# Nanobody edits against the Clostridia RQC P-site tRNA stabilizing factor

Target sequence: MRIDKYLKVSRLIKRRTLANEACEQGRVKINGKTAKPSSEVNVGDIIEIQFGNSLTKVEVTSVAEHVTKAGSKEMYIIK

Starting nanobody, numbered sequentially along the chain: QVQLVETGGGLVQAGGSLRLSCAASGNGIDILFMGWYRQAPGKQRELVAAIIGDSAEEYADSVQGRFTISRDNAKNAVYLQMNSLTPEDTAVYFCNAVLVSVSNKTQFYEYWGQGTQVTVSS

The two are predicted to dock like this:
């Protein structure tokens, strides 16, 4: 699954266009490596998101494409 | 122009509770991150709690289980319920938000509140 889609489906970023832009600005890393919007996300990956002074770190636990709002919380573990 | 307005600080006895509020004033904004940092005298500013995206919650290890963050999307506001307070929680608490304008979705903006003092006496 693309990282920009993953961030939207997991509801870590509200809109796919914002997820894409966060990647384009270098705010998103997968396993320590800066992600492109098209970068692939796999279960077990560590995603870091830099918003201003805050660094949010999650471990990917699911990459399902069709999830409910409640199910989106099961897609990651906040680290 | 966006402003963050913090309320709810003050003096409390150890073991007590406080509730902080922060609202973003402004129209046509999407909030990506909103939460609370704190800074004690002589220390670096540290993240306390935040809401990321729709419902993801992040907490500092030192406050996990004692503090609860919540959000009111209609008001662009977050609230921090602080329970079981100790003197080590004494600090200035700053609201922080990262957002985009609906009219300029390519620009990410970061805003800070003025800070509100929380003092926990033993």
């Amino acid at each position: 699954m693309r990282i920009d889609k993953y961030l939207k489906v997991s509801r870590l970023i509200k809109r796919r266009t914002l997820a894409n832009e966060a990647c384009e600005q270098g705010r998103v890393k997968i396993n320590g490596k800066t992600a492109k919007p098209s970068s692939e996300v796999n279960v077990g990956d560590i995603i870091e998101i830099q918003f201003g002074n805050s660094l949010t770190k999650v471990e990917v636990t699911s990459v399902a494409e069709h999830v409910t709002k409640a199910g989106s919380k099961e897609m990651y573990i906040i680290k | 122009q966006v402003q963050l307005v913090e309320t709810g600080g003050g003096l409390v006895q150890a073991g007590g509770s406080l509730r902080l509020s922060c609202a973003a004033s402004g129209n046509g904004i999407d909030i990506l991150f909103m939460g609370w940092y704190r800074q004690a005298p002589g220390k670096q500013r540290e993240l306390v709690a935040a809401i990321i995206g729709d419902s993801a919650e992040e907490y500092a290890d030192s406050v996990q289980g004692r503090f609860t963050i919540s959000r009111d999307n209609a008001k662009n506001a977050v609230y921090l319920q602080m329970n079981s307070l100790t003197p080590e929680d004494t600090a200035v608490y700053f609201c922080n938000a990262v957002l985009v304008s609906v009219s300029n979705k390519t620009q990410f903006y970061e805003y800070w509140g003025q800070g509100t003092q929380v003092t926990v006496s033993s």

All structures and outcomes here are computational predictions, with no laboratory measurement behind them.

## A56->P

A56->P in CDR2 was predicted to weaken binding relative to the starting design. Alanine had rested against target Y76, whereas proline met target K73. Binder I52 also traded target T56 for L12, suggesting that the rigid proline rearranged the loop. The start remained the running best.

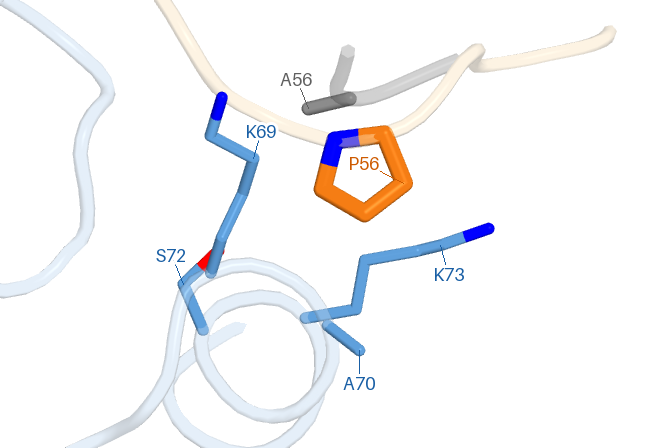
A56->P near target K69 and K73, with the old binder overlaid on the new pose (old side chain gray, new orange, target blue). These views use one predicted model apiece and draw its polar contacts as dashes; some don't hold up in repeat predictions, and the text doesn't count them.

## F33->Q

F33->Q in CDR1 was predicted to strengthen binding, and became the running best. Phenylalanine had lain against target F51 and S54, while glutamine hydrogen-bonded to S54. A polar partner probably suited that serine's hydroxyl better than an aromatic ring did.

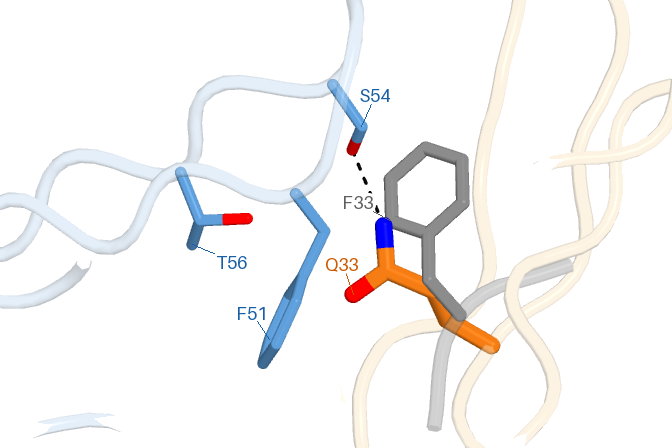
F33->Q beside target F51, S54 and T56.

## Q33->N and E58->Q

Together, Q33->N in CDR1 and E58->Q in CDR2 were predicted to be helpful, and both were carried forward. The shorter N33 only grazed target F51 and S54 in this model. Q58 kept glutamate's contact with target I78 and added a hydrogen bond to the target's L55 backbone, plausibly because an amide can donate one. Neither edit's share was isolated.

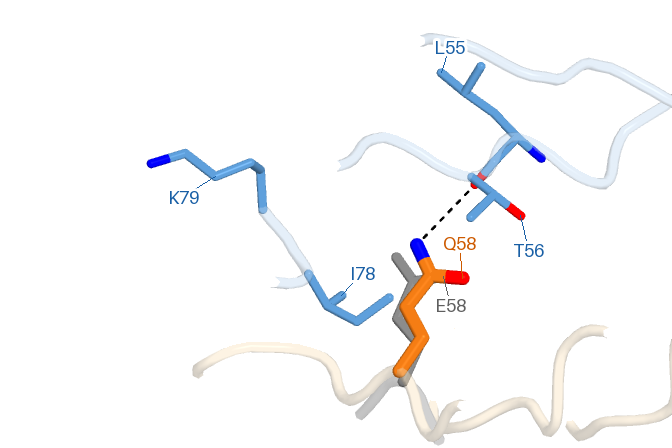
E58->Q beside target L55, T56 and I78.

## N33->L and G53->D

The variant with N33->L and G53->D was predicted to bind more weakly than the running best. L33 leaned on target S54, and D53 in CDR2 formed a salt bridge with target R15 where glycine had made little contact. However, binder D30 lost its bridge to target K14, and I52 left target T56. The new pairing may have cost more than it supplied.

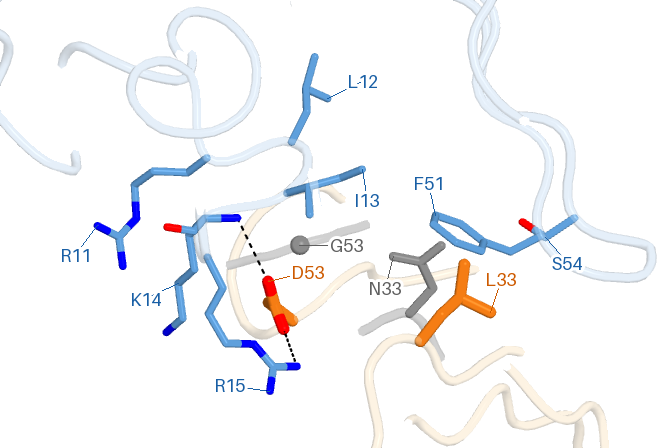
G53->D and N33->L with target K14, R15, F51 and S54.

## S55->P and F108->G

Combining S55->P in CDR2 with F108->G in CDR3 was predicted to be very harmful. No reliable bound arrangement emerged. Serine had only brushed target K69 and K73, but F108 had spanned target E21, A22, Q25, R27 and F51. Losing that ring was a likely cause, though proline may have contributed.

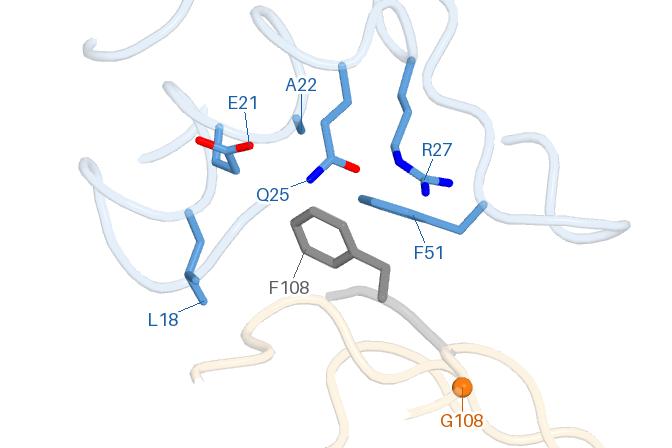
F108->G overlaid on the earlier pose, near target E21, A22, Q25, R27 and F51.

## L32->W and A56->W

L32->W in CDR1 with A56->W in CDR2 was predicted to weaken binding sharply, leaving the nanobody's placement uncertain. L32 had fitted against target K14 and F51, and A56 against target Y76. One or both sites may have lacked room for tryptophan.

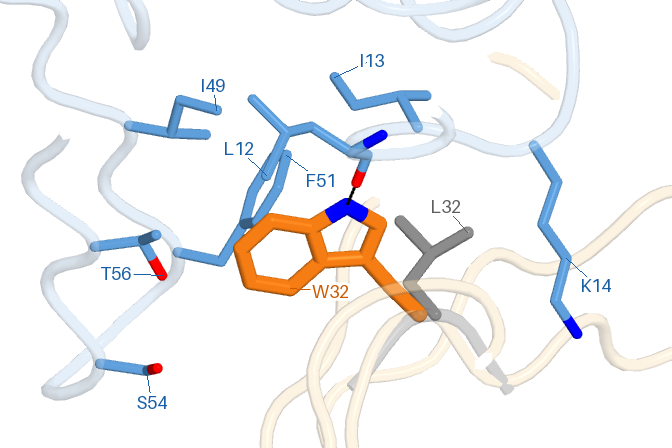
L32->W near target L12, K14 and F51.

## F108->M

On its own, F108->M was predicted to be harmful. Methionine touched target L18 and F51 but gave up E21, A22, Q25 and R27, and binder T106 lost its backbone hydrogen bond to Q25. A flexible hydrophobic chain apparently could not cover the surface that the flat ring had.

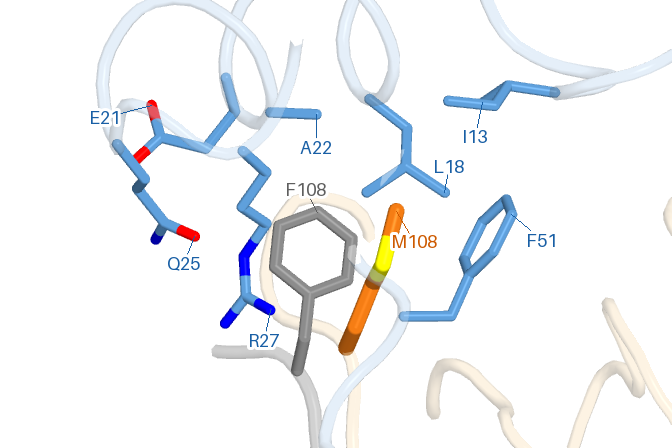
F108->M among target L18, E21, Q25, R27 and F51.

## L32->I and V98->P

A large loss of binding was predicted for L32->I paired with V98->P in CDR3. Both new residues still reached target F51, and I32 exchanged target K14 for I13. Elsewhere, binder V100 left target L18, and Y37 lost its hydrogen bond to the target's N53 backbone. Altered branching or proline's backbone constraint could have disturbed the fit.

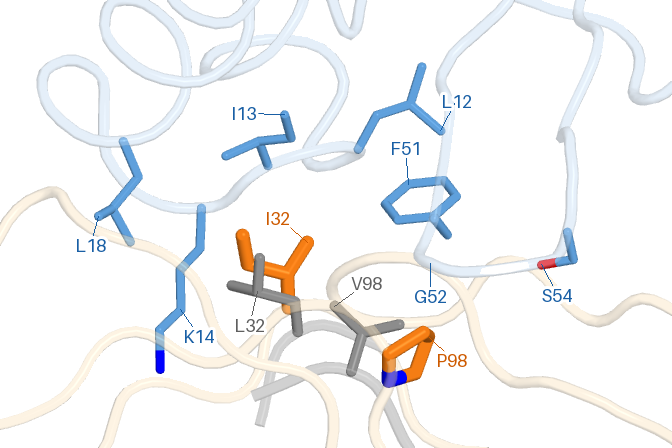
L32->I and V98->P with target I13, K14, L18 and F51.

## I31->M

I31->M in CDR1 was predicted to weaken binding. Isoleucine had scarcely met target K14, and M31 made a backbone hydrogen bond to it, while binder Q58 lost its bond to target L55. This exchange did not clearly explain the result.

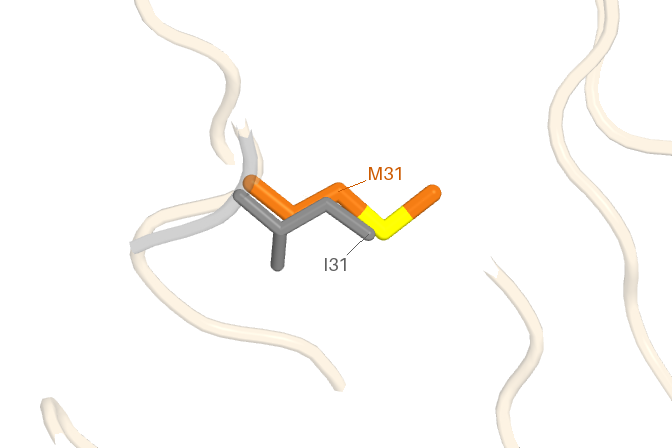
I31->M, with no target residue close enough to be drawn.

## F108->N

The prediction for F108->N was harmful. Asparagine held no lasting contact where the ring had touched the target's helix and F51. The nanobody shifted, breaking the salt bridge from binder D30 to target K14. A small polar side chain seemed unable to anchor CDR3.

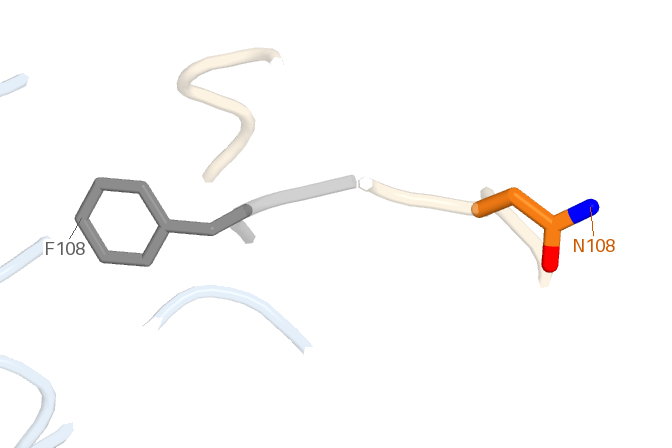
F108->N with the old binder overlaid on the new pose, and no target residue close enough to be drawn.

## D30->S

D30->S in CDR1 was predicted to reduce binding strength. Salt bridges to target K14 and R15 gave way to a hydrogen bond with K14. This basic loop probably rewarded negative charge more than polarity alone.

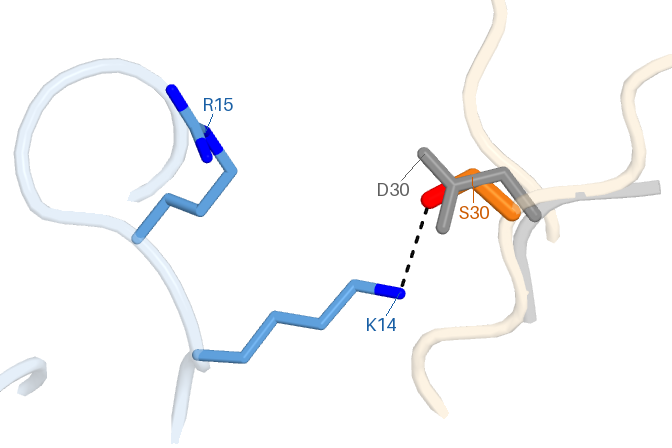
D30->S beside target K14 and R15.

## D30->P

D30->P was predicted to be harmful. Proline, with neither charge nor a polar side chain, lost the bridges to target K14 and R15 and found no stable replacement. That supported a role for aspartate's carboxylate.

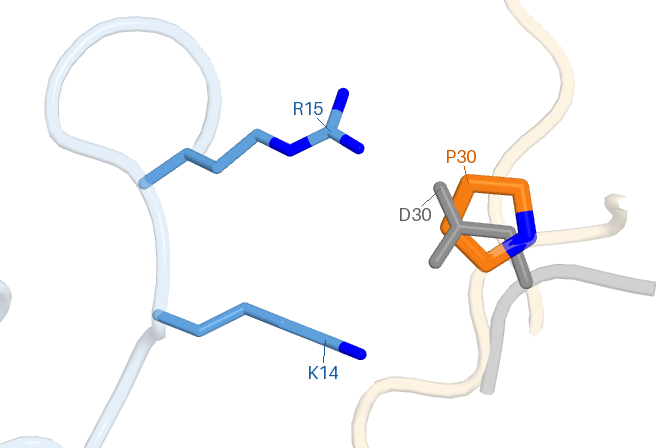
D30->P beside target K14 and R15.

## S55->D and K105->L

S55->D in CDR2 plus K105->L in CDR3 was predicted to strengthen binding, making this variant the running best. Where serine had only skimmed the target, D55 lay against K69 and K73 and formed a salt bridge with K69. K105 had lacked a consistent partner, whereas leucine reached target L18, as binder F108 now did too. Charge pairing and hydrophobic burial were both plausible gains, but were not tested separately.

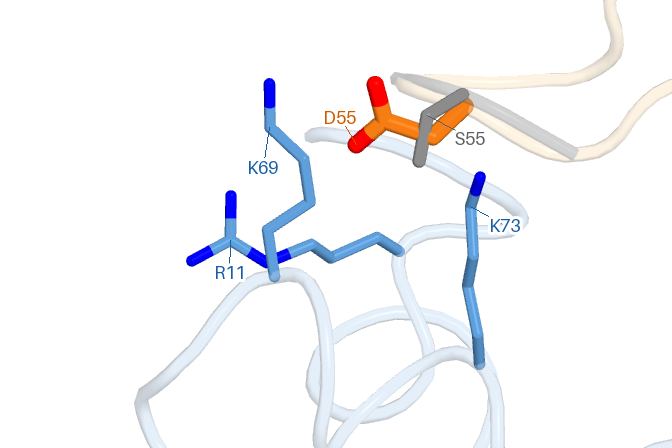
S55->D with target R11, K69 and K73.

## D30->E and E110->D

Making D30->E together with E110->D in CDR3 was predicted to weaken binding. The longer E30 kept the bridge to target R15 but lost K14. The shorter D110 retained its hydrogen bond to the target's N53 backbone but lost its other contacts with that residue. Binder N33, Y37 and Q58 also lost hydrogen bonds. Both charges were preserved, so side-chain reach probably mattered.

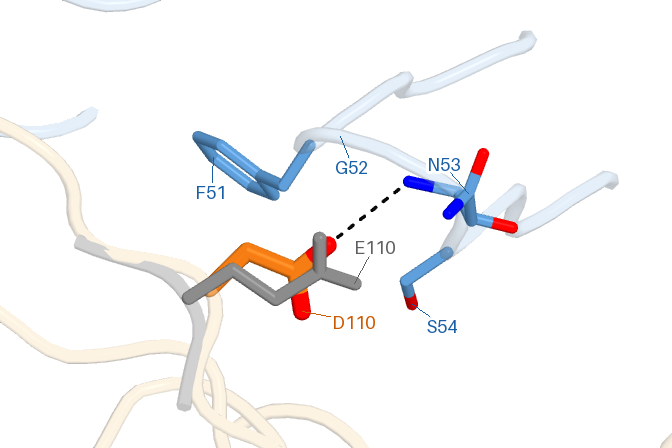
E110->D beside target G52, N53 and S54.

## T106->S and F108->Y

T106->S and F108->Y, both in CDR3, were together predicted to be strongly harmful. Serine preserved threonine's contacts with target E21 and Q25. Tyrosine hydrogen-bonded to target R27 and still touched F51, but left L18, E21, A22 and Q25. Its hydroxyl may have displaced the ring from the helix, although the serine edit could not be cleared.

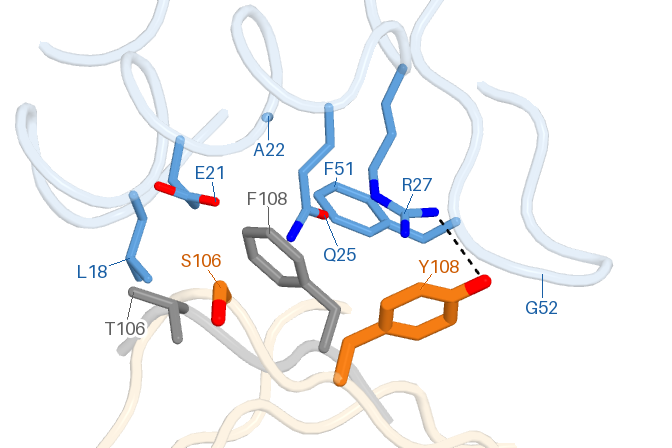
F108->Y and T106->S with target L18, E21, Q25, R27 and F51.

## D55->G and A56->G

Weaker binding was predicted for D55->G with A56->G. The salt bridge to target K69 disappeared, and the contact with target Y76 became marginal. Two adjacent glycines may also have made CDR2 too flexible.

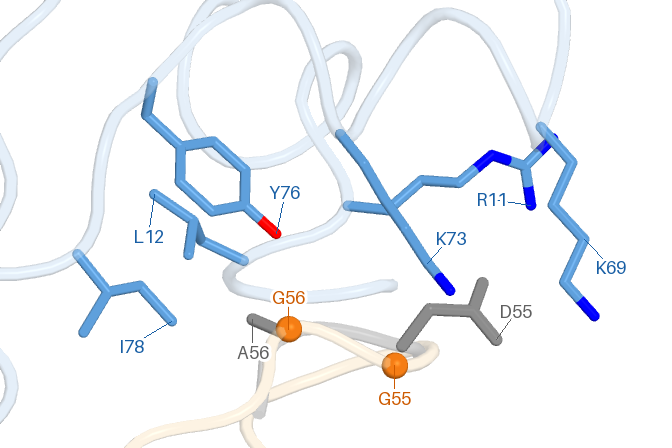
D55->G and A56->G near target K69, K73 and Y76.

## L32->M and G53->H

L32->M with G53->H was predicted to weaken binding greatly. Methionine kept target F51 but lost L18, and histidine pressed against target R11 and K14 where glycine had left space. Binder I31, N33 and Y37 lost hydrogen bonds. As with the earlier aspartate, a side chain at 53 may have unsettled neighbouring contacts, though both came with another edit.

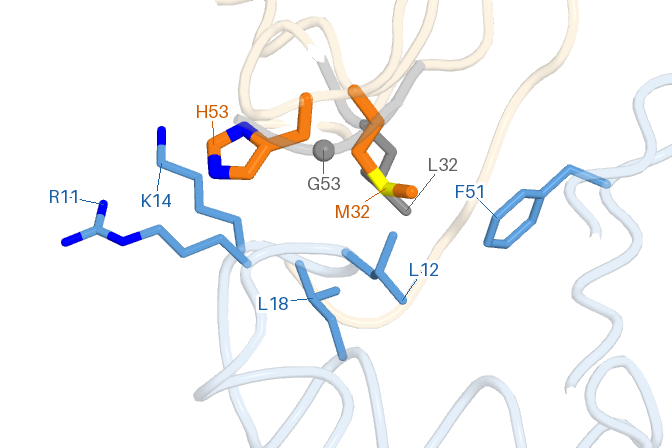
G53->H and L32->M with target R11, K14, L18 and F51.

## V102->A and F108->G

The CDR3 pair V102->A and F108->G was predicted to be severely harmful. Neither new residue maintained contact with the target. Valine had merely brushed target R15, so removal of the broadly engaged ring was the likelier cause, consistent with the single edits at 108.

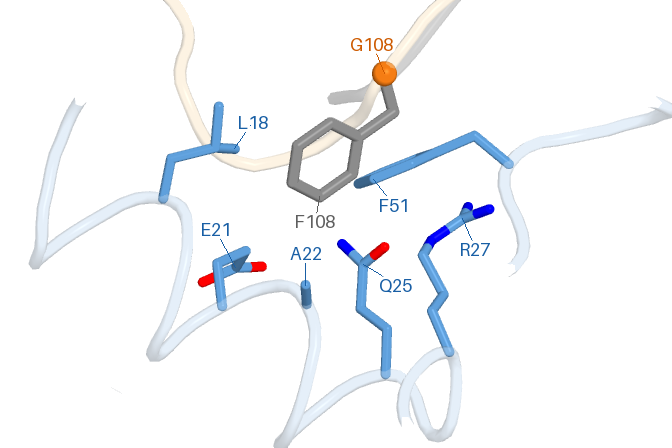
F108->G near target L18, E21, Q25, R27 and F51.

## I52->D and L105->G

For I52->D in CDR2 with L105->G, the prediction was a much weaker interaction, with no dependable bound structure. I52 had rested on target T56, and L105 on target L18. Removing two hydrophobic contacts while introducing a charge could explain this, but the effects were inseparable.

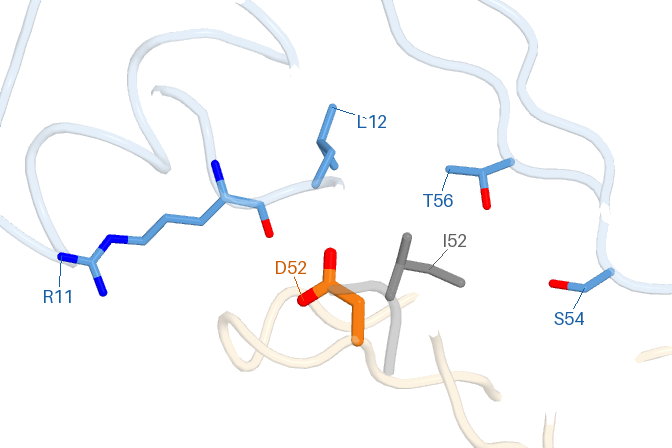
I52->D overlaid on the earlier pose, near target R11, L12, S54 and T56.

## The resulting design

The best design overall carried F33->N (by way of glutamine), S55->D, E58->Q and K105->L. It was predicted to bind far more strongly than the start, with a confidently modelled interface in which N33 hydrogen-bonded to target S54.

Final sequence: QVQLVETGGGLVQAGGSLRLSCAASGNGIDILNMGWYRQAPGKQRELVAAIIGDDAEQYADSVQGRFTISRDNAKNAVYLQMNSLTPEDTAVYFCNAVLVSVSNLTQFYEYWGQGTQVTVSS

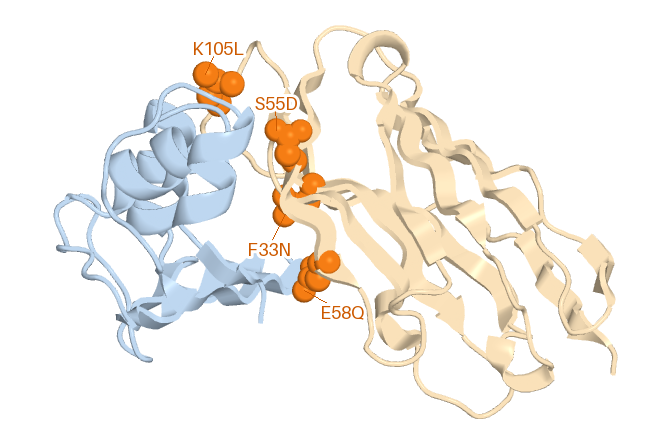
The final complex, with the target pale blue, the binder pale orange and side chains changed from the start as orange spheres.

## What the target wants

The predictions favored a hydrophobic core around target L18 and F51, supplied by binder L32, V98, V100, L105 and F108. Phenylalanine at 108 also covered target E21, A22, Q25 and R27, and every variant replacing it fared worse. Binder I52 and A56 added nonpolar contacts with target T56 and Y76.

Around that core, the predictions favored acids facing the target's basic residues: binder D30 for K14 and R15, D54 for R11, and D55 for K69. Amides at binder 33 and 58 suited target S54 and the L55 backbone, while binder Y37, E110 and W112 held target N53.

The predictions argued against removing the charge at binder 30 or replacing F108, even with another hydrophobic residue. More tentatively, since these edits came in pairs, they disfavored replacing L32, adding a side chain at 53, putting a charge at 52 and changing the length of the acids at 30 and 110. Every variant that introduced proline or glycine also lost ground, and a new contact was no guarantee of improvement when established ones gave way.